# Side-chain changes in a minibinder against an ASCH domain-containing protein

The target was an ASCH domain-containing protein from the Terrabacteria group.

Target sequence: MSSRVLLLSVRPKYAYKIFEGIKEVELRRTRPRLQEGDLVIVYASSPKKALMGAFNVDKIVQKPLEDLWNEVSEKAAISHSEFCSYYNGLSVGCGIFLNKIYYFPQPVELERLRQAWSDFRPPQSYRYLKPTEVNIVESIAQFDITSFSSKYQTTFNLL

Starting binder sequence: MTDFSKMSDAELNAALEEAAAEYNAATGEDYLADDFVQEILAANVKRSKTDPELKAFFDYLEESDDTIDLRHYADFLRQVLRLAQ

Nothing was measured in the laboratory; all structures and outcomes were computed predictions.

## Helices 2 and 3 and their adjoining loops

The predicted effect of Q38I on binding was strongly detrimental. Gln38, in the binder's helix 2, had hydrogen-bonded to target Arg121 and the Gln124 backbone while resting against Pro123, Tyr126 and Arg127. Isoleucine cannot make these side-chain bonds, which probably explained why the mutant could not be placed reliably.

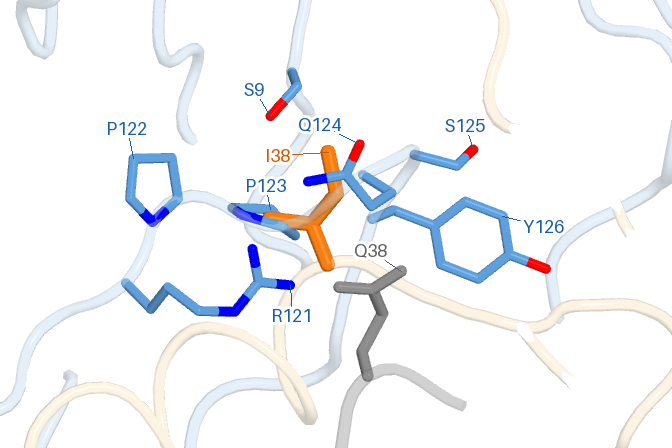
Q38I overlaid on the earlier pose near target Arg121, Pro123, Gln124 and Tyr126, with the old side chain gray, the new one orange and target residues blue. These views use one predicted model apiece and draw its polar contacts as dashes; the description keeps to bonds found in a majority of the models.

The E39N/F58L/E63V/S64G mutant was predicted to bind far less tightly than the baseline, the best design so far. Its placement was uncertain. Valine forfeited Glu63's bonds to target Ser46 and Lys49, and leucine replaced a ring lying against target Arg121. Either could have mattered, whereas binder Glu39 and Ser64 had only grazed the target.

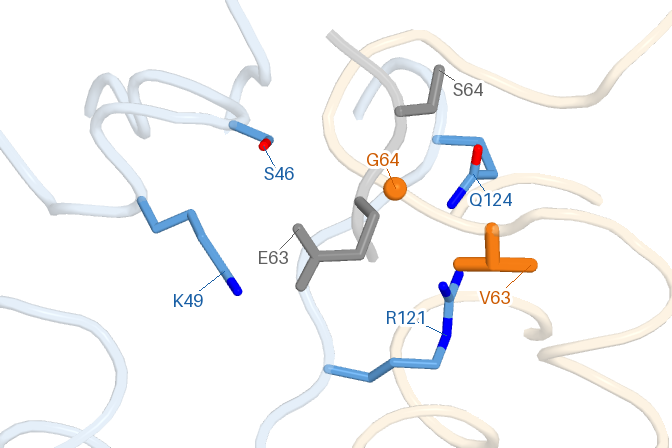
E63V and S64G overlaid on the earlier pose near target Ser46 and Lys49.

Against the baseline, D35S/E62L/I68F/D69S lost heavily on predicted affinity. Binder Asp35 had touched target Tyr128, Ile68 had touched target Gln124, and Glu62 had formed salt bridges with target Lys49 and Arg114. No dependable pose emerged, perhaps because three acids were withdrawn from a binder facing a basic surface.

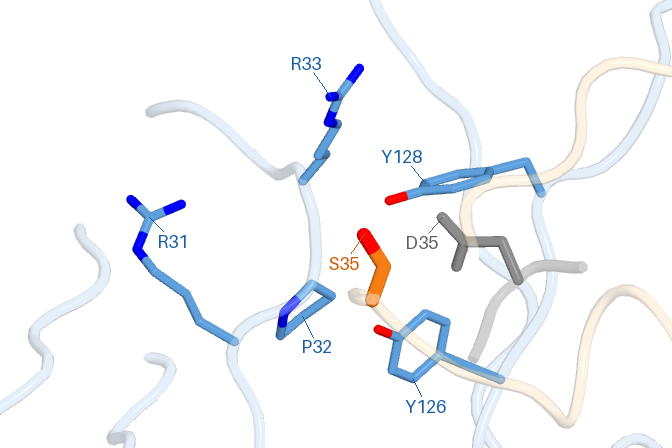
D35S overlaid on the earlier pose near target Arg33, Tyr126 and Tyr128.

Grafting D35N/L61H/E63Q/L70M onto the baseline greatly loosened its modelled grip. Amides replaced binder Asp35 and Glu63, ruling out the latter's salt bridge to target Lys49, and histidine replaced a leucine beside target Gln124. With no trustworthy complex, their separate contributions remained unknown.

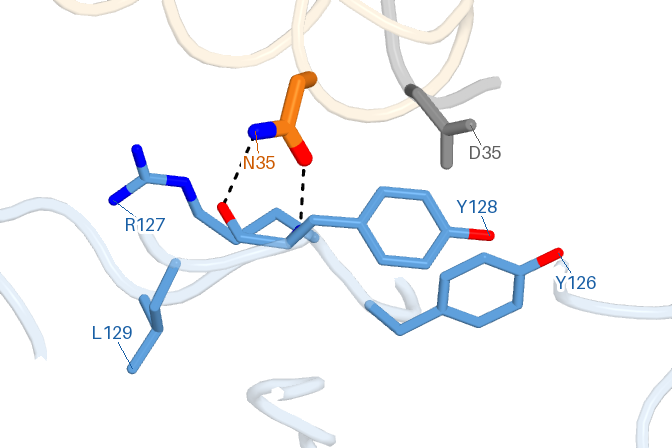
D35N near target Tyr126, Arg127 and Tyr128.

## The surface around target Tyr128

L32A/E39Q/S64D/F76L likely favored complex formation, according to the prediction, and became the baseline. Binder Glu39 had only brushed target Lys130, but Gln39 hydrogen-bonded to target Arg127 and the Tyr128 backbone, plausibly because an amide can donate as well as accept. Ala32 settled against target Arg33 and Tyr128, while Asp64 and Leu76 made little or no contact.

The pose also shifted: binder Glu29 paired with target Lys130, and binder Asp34 exchanged its bond to target Thr30 for one to Tyr126. No single change could be credited.

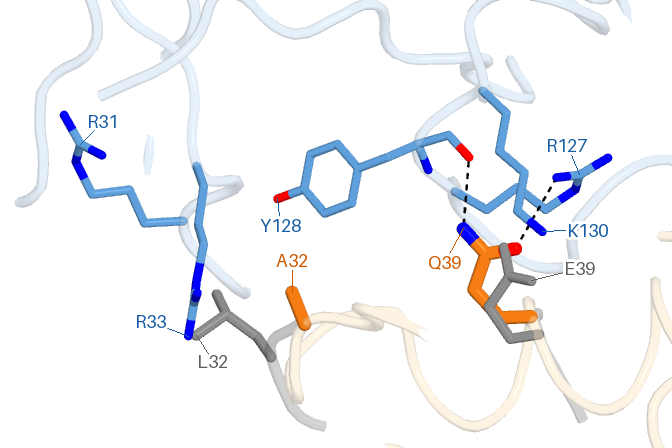
E39Q and L32A near target Arg33, Arg127, Tyr128 and Lys130.

The computed effect of A32I was highly unfavorable. Isoleucine kept the loop's contact with target Arg33 but lost Tyr128. The binder moved, breaking Glu29's salt bridge and Asp34's bonds to target Tyr126 and Tyr128. Since the starting design had accommodated leucine here, branching close to the backbone was a likelier cause than size.

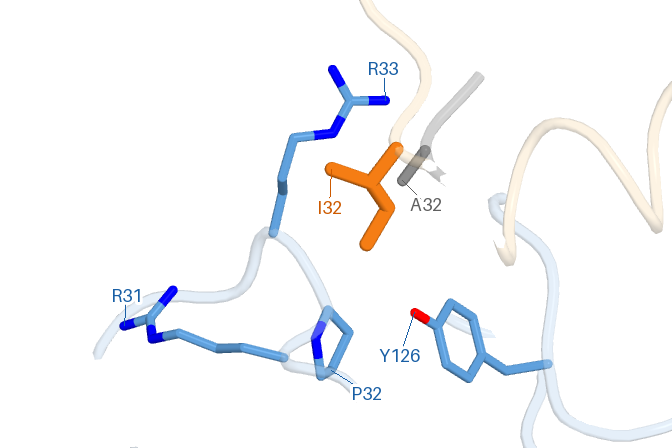
A32I near target Arg31, Arg33 and Tyr126, with the old binder overlaid on the new pose.

## Contacts around target Arg11, Arg121 and Gln124

The A33S/L61H/E62D/D65P mutant was expected to bind much less tightly than the baseline. Binder Ala33 and Glu62 had been peripheral, and Leu61 had bonded to target Gln124 through its backbone. Proline removed Asp65's salt bridge to target Arg11 and may have constrained the loop, but no reliable pose was available to confirm this.

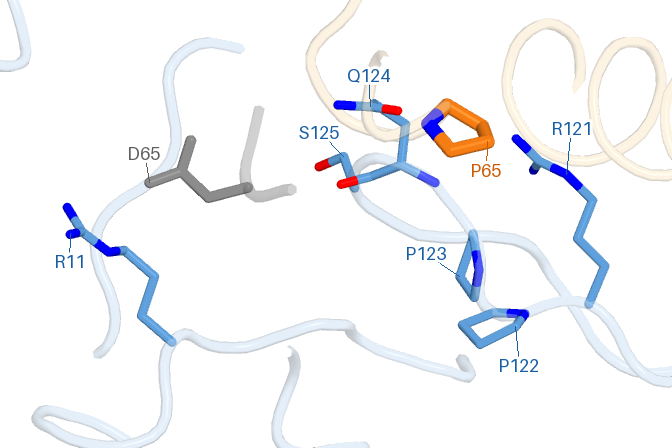
D65P overlaid on the earlier pose near target Arg11 and Gln124.

Q38L fell far behind the baseline in predicted affinity and had no credible pose. Leucine, like isoleucine, lacked the amide that linked the binder to target Arg121 and the Gln124 backbone. Similar results from two differently shaped hydrophobic residues suggested that this site needed hydrogen bonding.

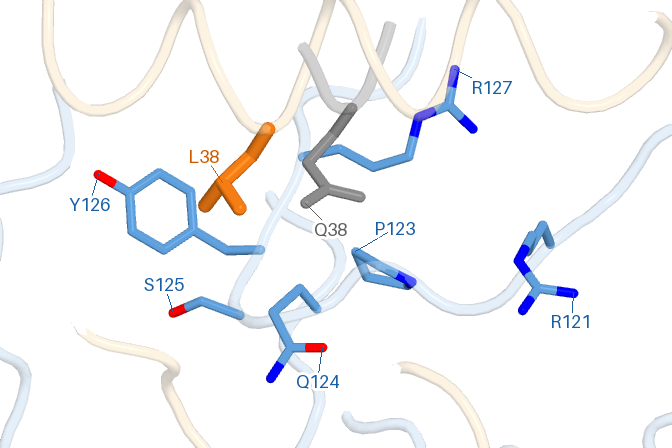
Q38L near target Arg121, Pro123, Gln124 and Arg127.

Introducing L41N/K49E/L61I/D65S sharply weakened the modelled grip and left the placement unresolved. Binder Leu41 had lain against target Arg121, Lys49 had paired with target Asp119, and Asp65 with target Arg11. Both salt bridges became impossible, and Glu49 might have repelled its former partner.

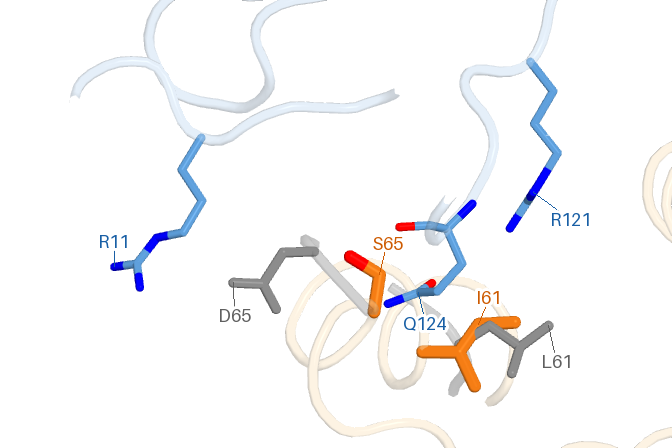
D65S and L61I overlaid on the earlier pose near target Arg11, Arg121 and Gln124.

D35G/E63R/D64E/D65A was predicted to disfavor complex formation strongly, and no convincing pose was found. Binder Asp35 had rested along target Tyr126, Arg127 and Tyr128, bonding to the last one's backbone. Glycine offered no side chain to fill that space, and Ala65 could not pair with target Arg11. These losses seemed more relevant than positions 63 and 64, which had made little or no contact.

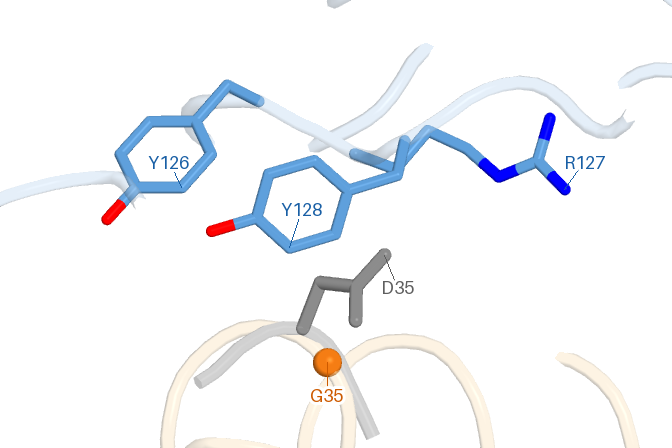
D35G near target Tyr126, Arg127 and Tyr128.

## The loops before helix 2 and after helix 3

The predicted effect of D66T was favorable, and it was carried forward. Binder Asp66 had formed a salt bridge and a backbone hydrogen bond with target Arg29, whereas threonine lay against target Ser9. Elsewhere, binder Gln38 gained a bond to target Gln124, Lys49 bonded to the target Ser118 backbone, and Asp64 met target Ser46. These adjustments apparently outweighed the losses, which included binder Asp65's salt bridge.

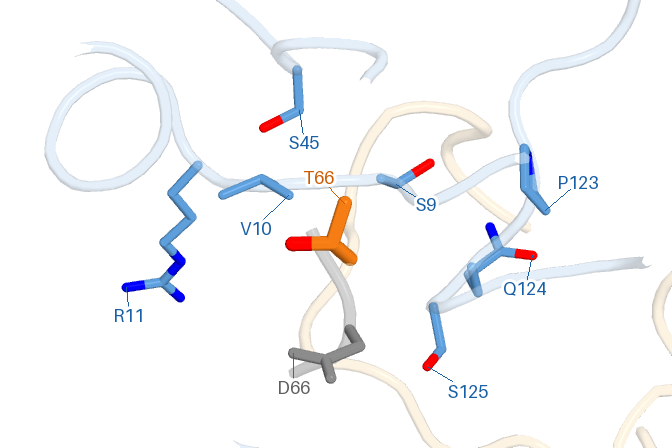
D66T near target Ser9, Arg11 and Ser45, with the old binder overlaid on the new pose.

The D34E/Q39N/L41S/D65E mutant was computed to bind far more weakly than this baseline and could not be positioned with confidence. Binder Asp34 had engaged target Arg33, Tyr126 and Tyr128, while Gln39 had reached target Arg127 and Tyr128. Lengthening one and shortening the other may have misaligned their bonds, and Ser41 offered less surface to target Arg121.

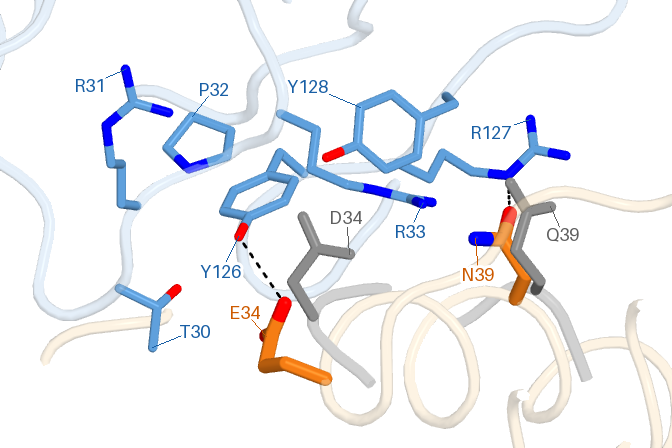
D34E and Q39N near target Arg33, Tyr126, Arg127 and Tyr128.

Against the baseline, D30K/K49E/F58K/D65E lost by a wide margin on expected affinity. Its pose was uncertain, but charge offered a possible explanation. Glu49 replaced the partner of target Asp119, while lysines occupied binder position 58, beside target Arg121, and position 30, near target Arg4.

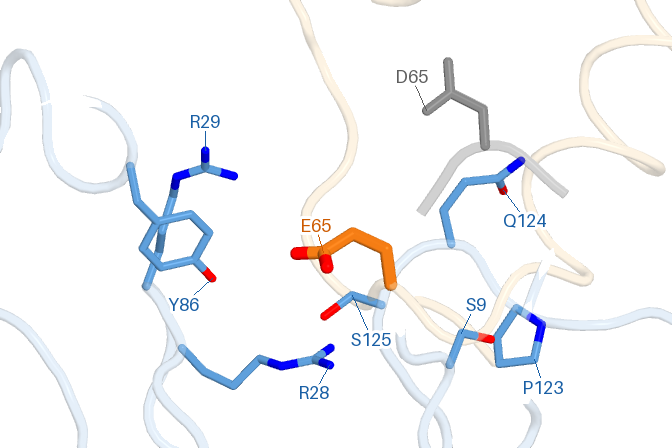
D65E overlaid on the earlier pose near target Arg28, Arg29 and Gln124.

Adding D34E/Q39E/K46P/D64N to the baseline loosened its predicted grip severely. In a shifted pose, binder Glu34 bonded to target Thr30 instead of Tyr126 and Tyr128, although binder Asp35 picked up bonds to both tyrosines. Glu39 merely skimmed target Tyr128, losing the glutamine's bonds, and Asn64 lost a bond to target Tyr43. Pro46 may also have strained helix 2.

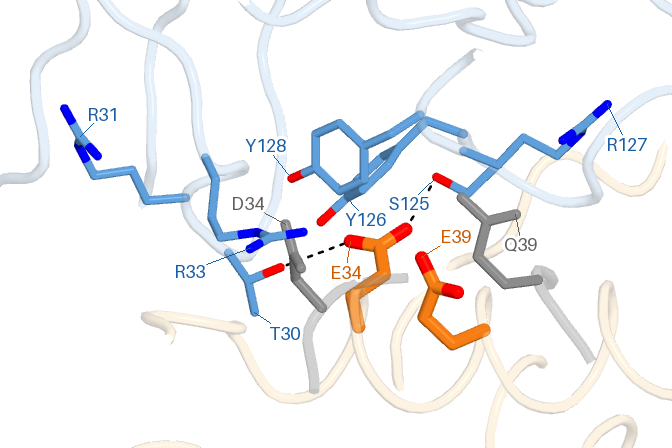
D34E and Q39E near target Thr30, Tyr126, Arg127 and Tyr128.

A32L/D64F/T66D/T67Q likely promoted complex formation in the prediction, and it became the baseline. Binder Leu32 extended alanine's contact with target Arg33 to Arg4 and Tyr128. Gln67 lay against target Arg28 and Tyr86 and bonded through its backbone to Arg29, where threonine had made only glancing contact.

The restored binder Asp66 now bonded to target Ser45 and the backbones of Arg11 and Ser125, and Asp65 regained its salt bridge. Phe64 hardly met the target. Threonine had earlier outperformed aspartate at position 66, so the preference there probably depended on neighboring residues.

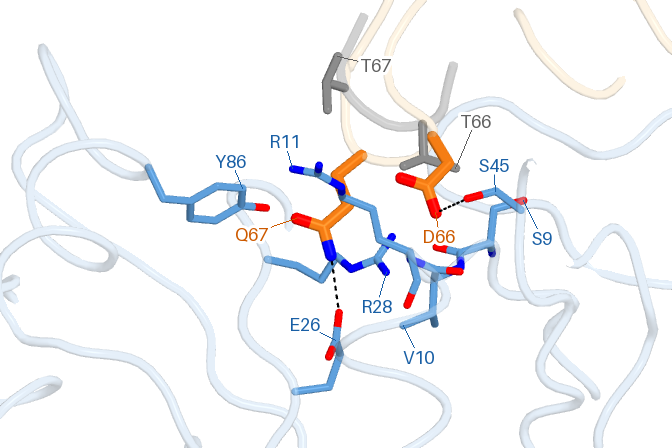
T66D and T67Q near target Ser9, Arg11, Arg28, Ser45 and Tyr86.

The computed effect of Q67V was detrimental. Valine only grazed target Gln124, giving up Arg28, Arg29 and Tyr86, and binder Asp66 lost its contacts with target Ser9 and Ser45. A new salt bridge between binder Glu62 and target Arg114 did not compensate. Glutamine's longer, polar side chain therefore appeared to help seat the loop.

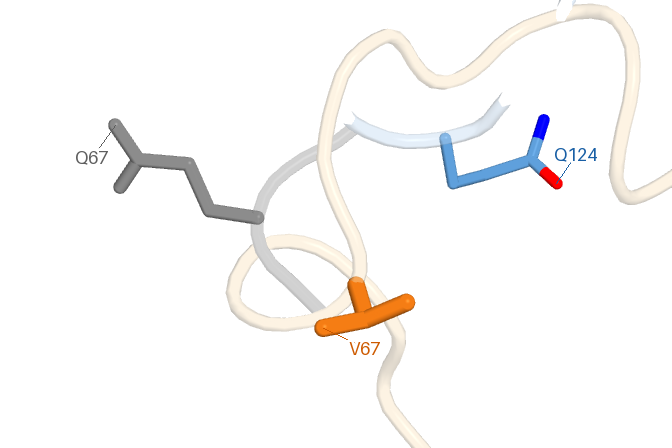
Q67V near target Gln124, with the old binder overlaid on the new pose.

## The assembled interface

The best design was the A32L/D64F/T66D/T67Q mutant, which differed from the start by E39Q/S64F/T67Q/F76L. It had a confidently modelled interface and far better predicted binding than the starting binder.

Final binder sequence: MTDFSKMSDAELNAALEEAAAEYNAATGEDYLADDFVQQILAANVKRSKTDPELKAFFDYLEEFDDQIDLRHYADLLRQVLRLAQ

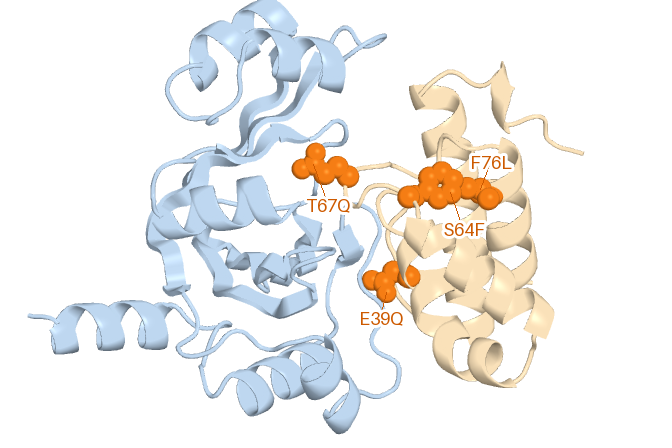
The final complex, with the target pale blue, the binder pale orange and side chains differing from the start as orange spheres.

The predictions favored a binder that made hydrogen bonds along the target stretch from Arg121 to Tyr128. Single changes gave the clearest support to binder Gln38, at that stretch, and Gln67, against target Arg28 and Tyr86. Position 32 accommodated alanine or leucine beside target Arg33 and Tyr128.

Combined changes gave less direct support to short acids at binder positions 34 and 35, glutamine at 39, hydrophobic residues at 41 and 58 against target Arg121, and lysine at 49 opposite target Asp119. In the final model, binder Glu29 and Asp65 added salt bridges to target Lys130 and Arg11, while position 66 suited aspartate or threonine according to context.

The predictions disfavored leucine or isoleucine at 38, isoleucine at 32 and valine at 67. Mutants that lengthened Asp34, replaced Asp35, reversed the charge at 49 or introduced proline also fared poorly, although none of those changes was tested alone.